Designing an antibody Fv against a DUF4398 domain protein

The target is a DUF4398 domain-containing protein from a Desulfobacteraceae bacterium.

Target sequence: MLKEKTIRKFIGISVLTLSLLSGACASGTPPVAKISDVENAIVRARESTAMTYAPLDLKFAEEKLKEAKSLVAQKDYLSASQLLDEALIDAKLAEAKSRSEREKMQTAEMRESIDQMRKEIERKSQGQ

Starting Fv, with VH and VL each numbered sequentially: VH: QVQLQESGPGLVKPSETLSLTCTVSGYSITSGYAWNWIRQPFGKGLEWMGYIRYDGITIFNPSLKNRVTISRDTSKNQFSLKLSSVTAADTAVYYCARSEYRFPLAYWGQGTTVTVSS VL: DIQMTQSPSSLSASVGDRVTITCRASQDIDNYLNWYQQKPGKAPKLLIYYTSDLQSGVPSRFSGSGSGTDYTFTISSLQPEDIATYFCQQTDDFPWTFGGGTKLEIK

Folding the sequences together gives this model.
Amino acid sequence: MLKEKTIRKFIGISVLTLSLLSGACASGTPPVAKISDVENAIVRARESTAMTYAPLDLKFAEEKLKEAKSLVAQKDYLSASQLLDEALIDAKLAEAKSRSEREKMQTAEMRESIDQMRKEIERKSQGQ
Amino acid sequence: QVQLQESGPGLVKPSETLSLTCTVSGYSITSGYAWNWIRQPFGKGLEWMGYIRYDGITIFNPSLKNRVTISRDTSKNQFSLKLSSVTAADTAVYYCARSEYRFPLAYWGQGTTVTVSS
Amino acid sequence: DIQMTQSPSSLSASVGDRVTITCRASQDIDNYLNWYQQKPGKAPKLLIYYTSDLQSGVPSRFSGSGSGTDYTFTISSLQPEDIATYFCQQTDDFPWTFGGGTKLEIK
């Protein structure tokens, strides 16, 4: 069974127009579009408060981006592209986890508010 | 418990290649983390040389001018350092270490001294 | 490369004293700052990572703080076994770099 990283890398290459350019990410050109995609995904995760709700996945994404930039400086564009694919997955996971936790927190706050309203209604009906 | 141990020749002649091996026990080097080489000239500060990731990707310090190769033998759970074209300036204690989440170096070998001399 | 300026280069203090060591980075390192203790003839030992997180098994008298470019390592009450050289390290950007060290002696 192929690892998720490997599967996503192959699928991502076949979906992007860059696959028609001799695999710009695989054949010796810097993967600049992937760098931008990862940077944007990290921004979206931070805006979803992933620093609070999914800090580990966010930091994995950020660390892999730093590693990939170092690999670009080494002219190892294949390895850089691989790490950027992984970083994108981590950033999207951080965003998804953060939305899920925020939704759970909002639901809990709404339930507490409803419970307080119910208690106030009961208190008034018995006091009167 | 994770343990790292450096091995290799203590004396290397100028212009030759320094070759060291780190043997890891208690954790498979292909299962996670990054596996680092750090050196320290006597009475001097520490210099990070590079690492090999659990998936085989290598990152190195560009100050070493592409003289550094880091590789692994996964069947022996070992990773290795080669430093080509050595000079007296490469005389140091060499450490292997595992880096963790956010890159702190939590597990270190004992260090091995390499002297570059005729 | 990010340069780490560590001060002081040496320090002498008495048992029970509060000891403070500082590191200044040449650019913002986003709290990716670690502290190590190295005793003579031994490998460095990680004490603190990510500015203020204490490594497992490290006594609570050791602490770290800071942000941006300025970071501080503190020993709240110096013990005899704390004789060592202390190093900071940034891991925000490659290559990772270390401070020059602070040699701590007991009076």
């Amino acid at each position: 069974m192929l690892k998720e990283k490997t599967i996503r890398k192959f699928i991502g290459i076949s979906v992007l127009t860059l696959s028609l350019l001799s695999g710009a990410c695989a054949s010796g050109t810097p993967p600049v579009a992937k760098i931008s995609d990862v940077e944007n995904a990290i921004v979206r995760a931070r805006e979803s408060t992933a620093m609070t709700y999914a800090p580990l996945d966010l930091k994995f994404a950020e660390e892999k981006l730093k590693e990939a930039k170092s690999l670009v400086a080494q002219k190892d564009y294949l390895s850089a592209s691989q790490l950027l694919d992984e970083a994108l997955i981590d950033a999207k996971l951080a965003e998804a986890k953060s939305r899920s936790e925020r939704e759970k927190m909002q639901t809990a706050e709404m339930r507490e508010s409803i419970d307080q309203m119910r208690k106030e209604i009961e208190r008034k009906s018995q006091g009167q | 418990q994770v343990q790292l141990q450096e091995s290799g020749p203590g004396l290397v002649k100028p212009s030759e290649t320094l070759s060291l091996t780190c043997t890891v026990s208690g954790y498979s080097i292909t299962s996670g983390y990054a596996w680092n080489w750090i050196r320290q000239p006597f009475g001097k500060g520490l210099e990070w040389m590079g690492y090999i990731r659990y998936d085989g990707i290598t990152i190195f310090n560009p100050s070493l001018k592409n003289r550094v190769t880091i590789s692994r033998d996964t069947s022996k759970n070992q990773f290795s350092l080669k430093l080509s074209s050595v000079t007296a300036a490469d005389t140091a204690v060499y450490y292997c270490a595992r880096s963790e989440y956010r890159f702190p170096l939590a597990y270190w070998g004992q260090g091995t001294t390499v002297t570059v001399s005729s | 490369d990010i340069q780490m300026t560590q001060s002081p280069s040496s320090l002498s203090a008495s048992v029970g004293d509060r000891v403070t060591i500082t590191c200044r980075a040449s650019q913002d390192i986003d709290n990716y700052l670690n502290w190590y203790q190295q005793k003579p003839g031994k490998a460095p030992k990680l004490l603190i990572y990510y500015t203020s997180d204490l490594q497992s098994g490290v006594p609570s008298r050791f602490s770290g703080s800071g942000s941006g470019t300025d970071y501080t390592f503190t020993i709240s009450s110096l013990q005899p076994e704390d004789i060592a050289t202390y190093f900071c390290q940034q891991t925000d950007d490659f290559p990772w770099t270390f401070g020059g060290g602070t040699k701590l002696e007991i009076k």

All structures and binding outcomes here come from computational prediction, and none has been measured.

The first step, VH R53S + VH F60W + VL Y32N, is predicted to diminish binding greatly. In the parent sequence, VH R53 forms salt bridges with target E67 and E86 and lies against target L83. VH F60 rests on target Q74 and hydrogen bonds to it through the backbone, while VL Y32 only grazes the target. The variant cannot be placed reliably, so its contacts are unknown. Serine has neither the charge nor the reach of arginine, which makes R53S a plausible cause, but the three substitutions cannot be separated. None is kept.

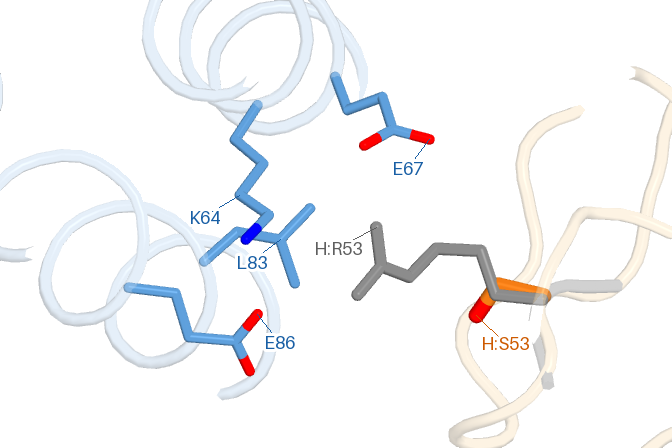
VH R53S laid onto the parent pose near target K64, E67, L83 and E86, with the old side chain gray, the new one orange and target residues blue. Only one of the repeated predictions is pictured each time, with dashes for its possible hydrogen bonds; some don't hold up in repeat predictions, and the text doesn't count them.

With VH I59T, computed binding goes down sharply. The isoleucine sits in CDR-H2 against target E67, S70 and L71, and with threonine no dependable pose emerges. Both side chains are beta-branched, but threonine is shorter and carries a hydroxyl. The likely lesson is that this spot needs a well-fitted nonpolar surface, and that branching alone is not enough. The isoleucine stays.

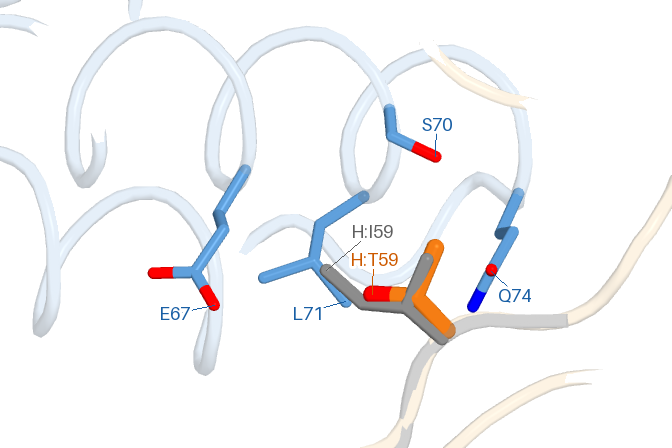
VH I59T laid onto the parent pose, with target E67, S70, L71 and Q74.

Next, VH T58I + VH R102L is predicted to boost binding. At VH 58, isoleucine keeps the backbone hydrogen bond to target Q74. At VH 102 in CDR-H3, leucine keeps both the contact with target K59 and the backbone hydrogen bond to target E63. Main-chain bonds can survive a change of side chain in this way. The pose shifts, and VL D92 loses its backbone hydrogen bond to target K66. Removing a positive charge beside K59 may help, although the contacts do not explain the gain and neither substitution is tested alone. This variant becomes the parent sequence.

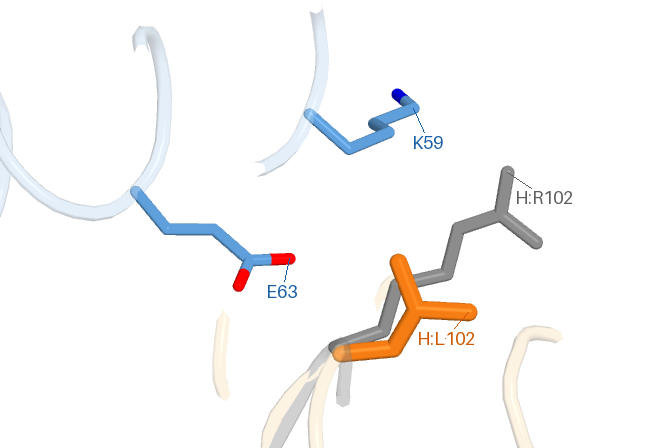
VH R102L with target K59 and E63.

The modelled interaction gets much weaker with VH Y101R + VH P104Q. Both positions are in CDR-H3, where Y101 lies against target F60 and P104 makes no lasting contact with the target. The variant has no trustworthy pose. One substitution replaces an aromatic ring with a charged side chain and the other frees the loop backbone, but this step cannot tell us which matters. The pair is dropped.

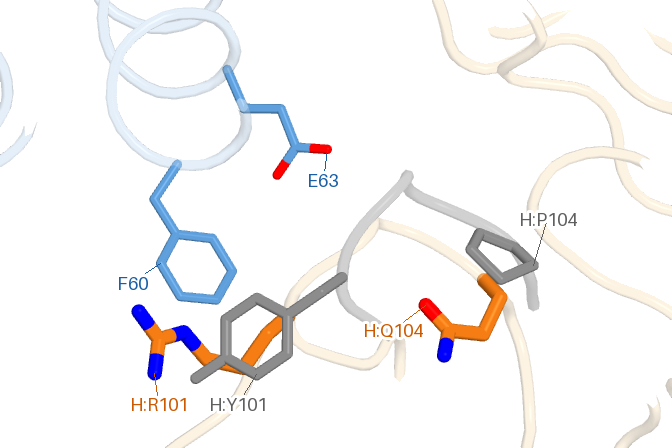
VH Y101R + VH P104Q with target F60 and E63.

VL D92R gives a far poorer predicted binder. The aspartate, in CDR-L3, forms a salt bridge with target K66, and the arginine variant fails to settle into a convincing complex. Reversing the charge would replace an attraction with a repulsion and add bulk as well. Since this substitution stands alone, it is good evidence that the position prefers an acidic partner for the lysine. D92 is retained.

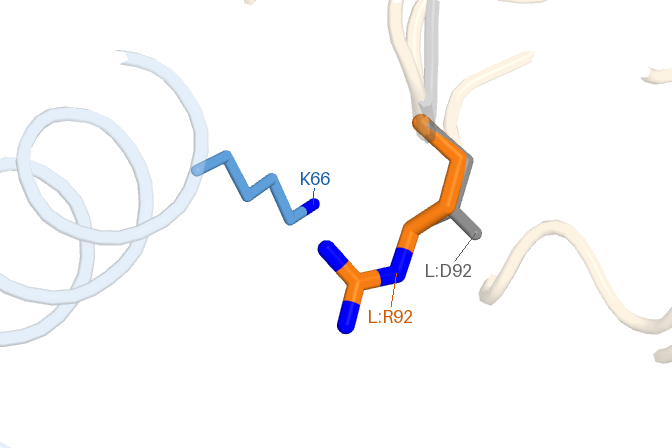
VL D92R laid onto the parent pose, with target K66.

On its own, VH P104Q is predicted to be severely damaging. The proline has no persistent target contact to lose, yet the variant has no reliable pose, so contacts offer no explanation. An indirect effect on CDR-H3 in this particular parent sequence is possible. The result also means that the earlier failure of Y101R + P104Q need not be blamed on the arginine. The parent sequence is unchanged.

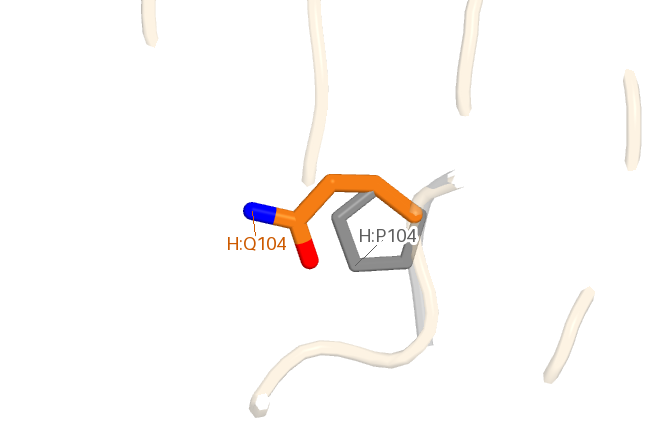
VH P104Q laid onto the parent pose, with no target residue close enough to draw.

For VH D55E + VH I57Q + VL F94Y, computed binding goes down steeply. VH D55 sits near the like charge of target E86, VH I57 covers target L71, S79 and L83, and VL F94 lies across target K66, E67 and S70. No credible arrangement is found for the variant. Glutamate could carry the negative charge nearer to E86, glutamine puts an amide on a largely hydrophobic patch, and tyrosine adds a hydroxyl that needs room and a partner. Any of these could contribute, and all are discarded.

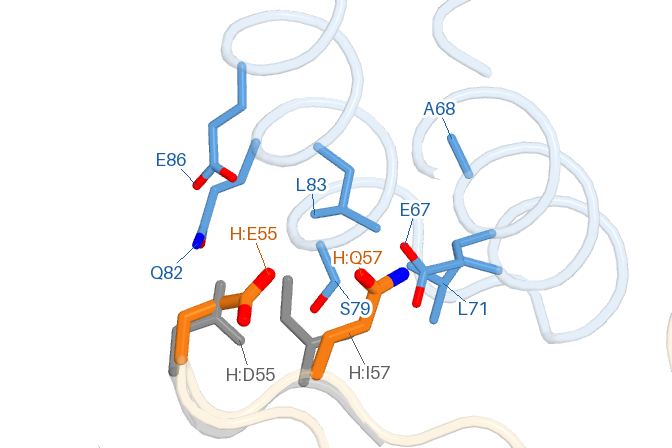
VH I57Q + VH D55E laid onto the parent pose, with target E67, A68, L71, S79, Q82, L83 and E86.

The combination VH R53V + VL D92T + VL F94D is also predicted to diminish binding greatly. In this parent sequence, VH R53 pairs with target E67 and touches L83, VL D92 pairs with target K66, and VL F94 covers target K66, E67 and S70. The variant's position on the target is unresolved. Valine and threonine cannot form the salt bridges, and aspartate replaces a ring with a negative charge beside E67. The loss is chemically reasonable but cannot be assigned to one substitution, and none is carried forward.

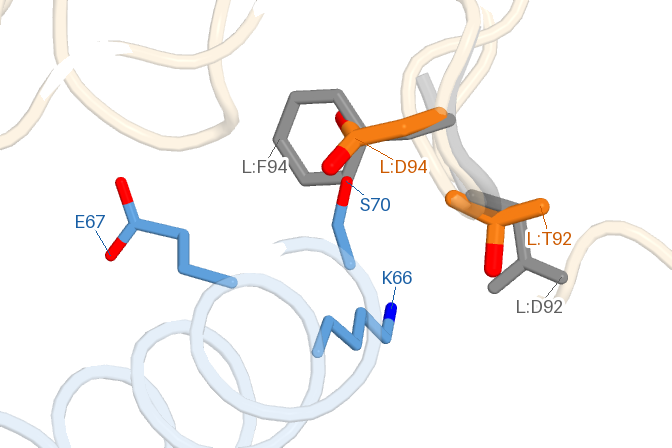
VL F94D + VL D92T laid onto the parent pose, with target K66, E67 and S70.

With VH I59N, the modelled interaction gets far weaker. The isoleucine's contacts with target E67, S70 and L71 give way to an uncertain pose. Asparagine is close to isoleucine in size but polar, and burying its amide against a leucine would be costly. Together with the threonine result, this suggests a need for hydrophobic packing here. I59 remains.

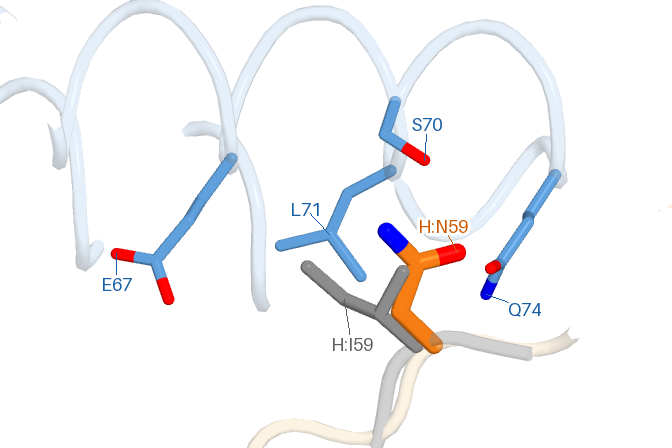
VH I59N laid onto the parent pose, with target E67, S70, L71 and Q74.

VH Y54V is predicted to be tolerated, leaving binding about the same. Neither tyrosine nor valine at this CDR-H2 position touches the target consistently, which probably explains why the ring is dispensable. The pose shifts, with VH R53 gaining packing against target E67 and VH I59 losing its contact with target S70. With no clear gain, the substitution is not adopted.

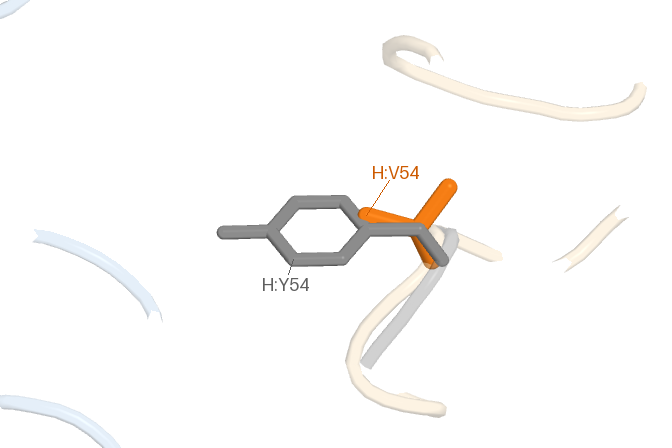
VH Y54V with the old binder laid onto the new pose and no target residue close enough to draw.

Computed binding goes up with VH Y54H + VH D55N + VH Y101R. H54, like the tyrosine, has no steady contact with the target. N55 brushes target Q82 and E86 without the negative charge that the aspartate held near E86. R101 lies against target F60 as the tyrosine did, a contact that suits arginine's long chain and flat guanidinium group. The pose shifts, and VL D92 regains its backbone hydrogen bond to target K66. Relief of charge repulsion is an appealing explanation, but no substitution is isolated. All three enter the parent sequence.

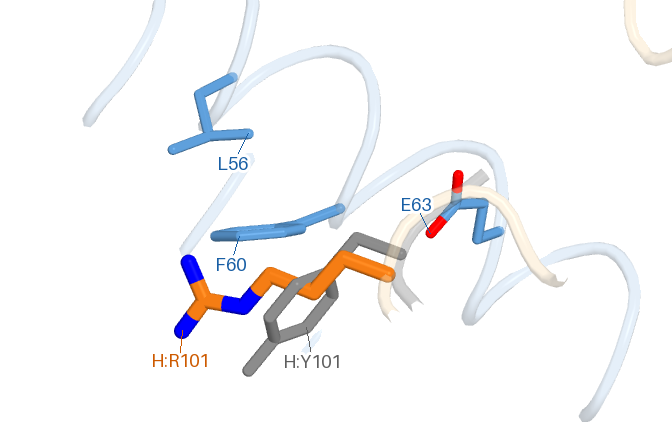
VH Y101R with target L56, F60 and E63.

VH Y51H + VH F60Y + VH L102I gives a much poorer predicted binder. Beforehand, VH Y51 hydrogen bonds to target E67, VH F60 makes a backbone hydrogen bond to target Q74, and VH L102 rests on target K59. Afterwards, the complex cannot be modelled with confidence. Histidine may be too short to reach E67, and isoleucine moves the branch point next to the loop backbone. The substitutions look conservative, and which one does the harm is unknown. They are set aside.

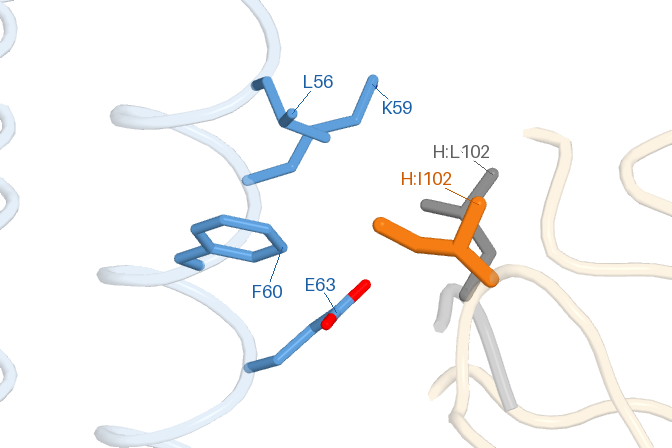
VH L102I laid onto the parent pose, with target L56, K59, F60 and E63.

VH I59Y is predicted to be highly damaging. The isoleucine now contacts target E67 and L71, and the tyrosine variant yields no reliable pose. A large ring may simply not fit. Since threonine and asparagine also fare badly, the position appears to demand the right size as well as nonpolar character. Isoleucine is kept.

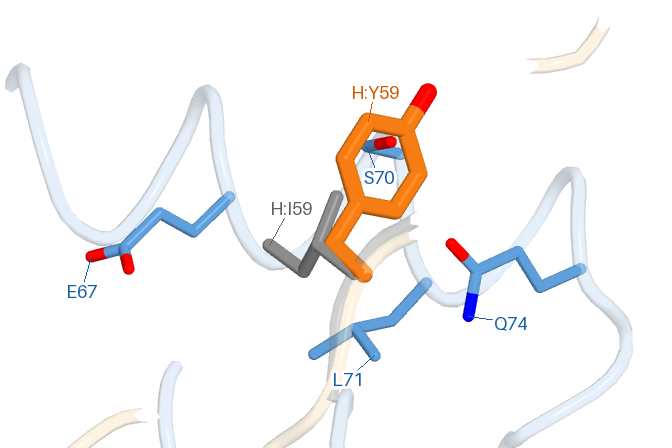
VH I59Y laid onto the parent pose, with target E67, S70, L71 and Q74.

In the current parent sequence, VH P104Q is predicted to be advantageous. Neither proline nor glutamine makes a lasting target contact, and VL Y50 loses its hydrogen bond to target K59, so the contacts do not account for the gain. The same substitution was predicted to be severely damaging before VH Y54H + D55N + Y101R arrived, and with Y101R as its only companion. Its effect therefore seems to depend on the surrounding sequence. This time it is kept.

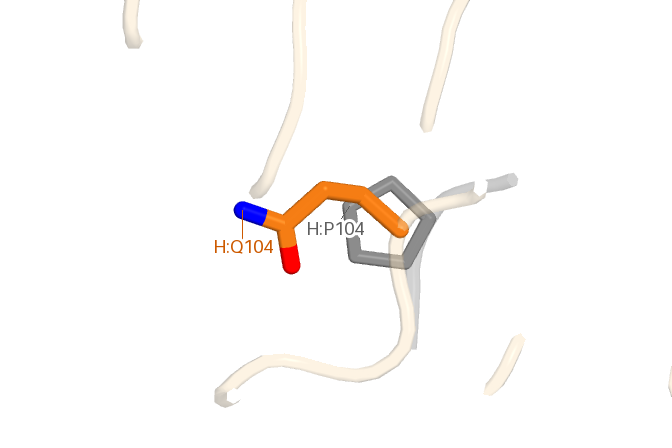
VH P104Q, with no target residue close enough to draw.

The best design carries VH Y54H + D55N + T58I + Y101R + R102L + P104Q with VL unchanged. It is a far better predicted binder than the start, and its interface is modelled with confidence.

Final sequence: VH: QVQLQESGPGLVKPSETLSLTCTVSGYSITSGYAWNWIRQPFGKGLEWMGYIRHNGIIIFNPSLKNRVTISRDTSKNQFSLKLSSVTAADTAVYYCARSERLFQLAYWGQGTTVTVSS VL: DIQMTQSPSSLSASVGDRVTITCRASQDIDNYLNWYQQKPGKAPKLLIYYTSDLQSGVPSRFSGSGSGTDYTFTISSLQPEDIATYFCQQTDDFPWTFGGGTKLEIK

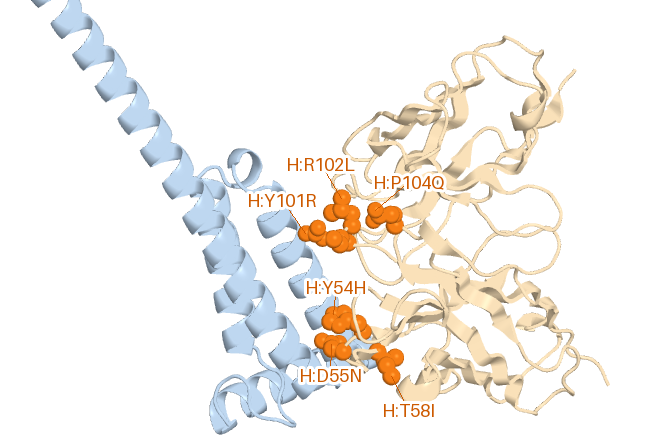
The whole final complex, with the target pale blue, the binder pale orange and side chains that differ from the start as orange spheres.

The predictions favor a binder that matches the charges on this helical surface and covers its nonpolar patches closely. Target E67 takes a salt bridge from VH R53 and a hydrogen bond from VH Y51, while target K66 pairs with an acid at VL 92. Isoleucines at VH 57 and 59 cover the patch around target L71 and L83. Aromatic rings at VH F103, VL F94, VL Y32 and VL Y50 line the stretch from target K59 to S70, with Y32 also hydrogen bonding to E63. Target Q74 is held by the backbone of VH 58 and 60, and target F60 accepts tyrosine or arginine at VH 101.

The clearest things to avoid are a polar or bulky residue at VH 59 and a positive charge at VL 92. On the weaker evidence of combined substitutions, the predictions also favor keeping VH R53, I57 and Y51 and VL F94, and using neutral residues at VH 55 and 102. VH 54 has room to vary, while glutamine at VH 104 is favored only alongside the other accepted substitutions.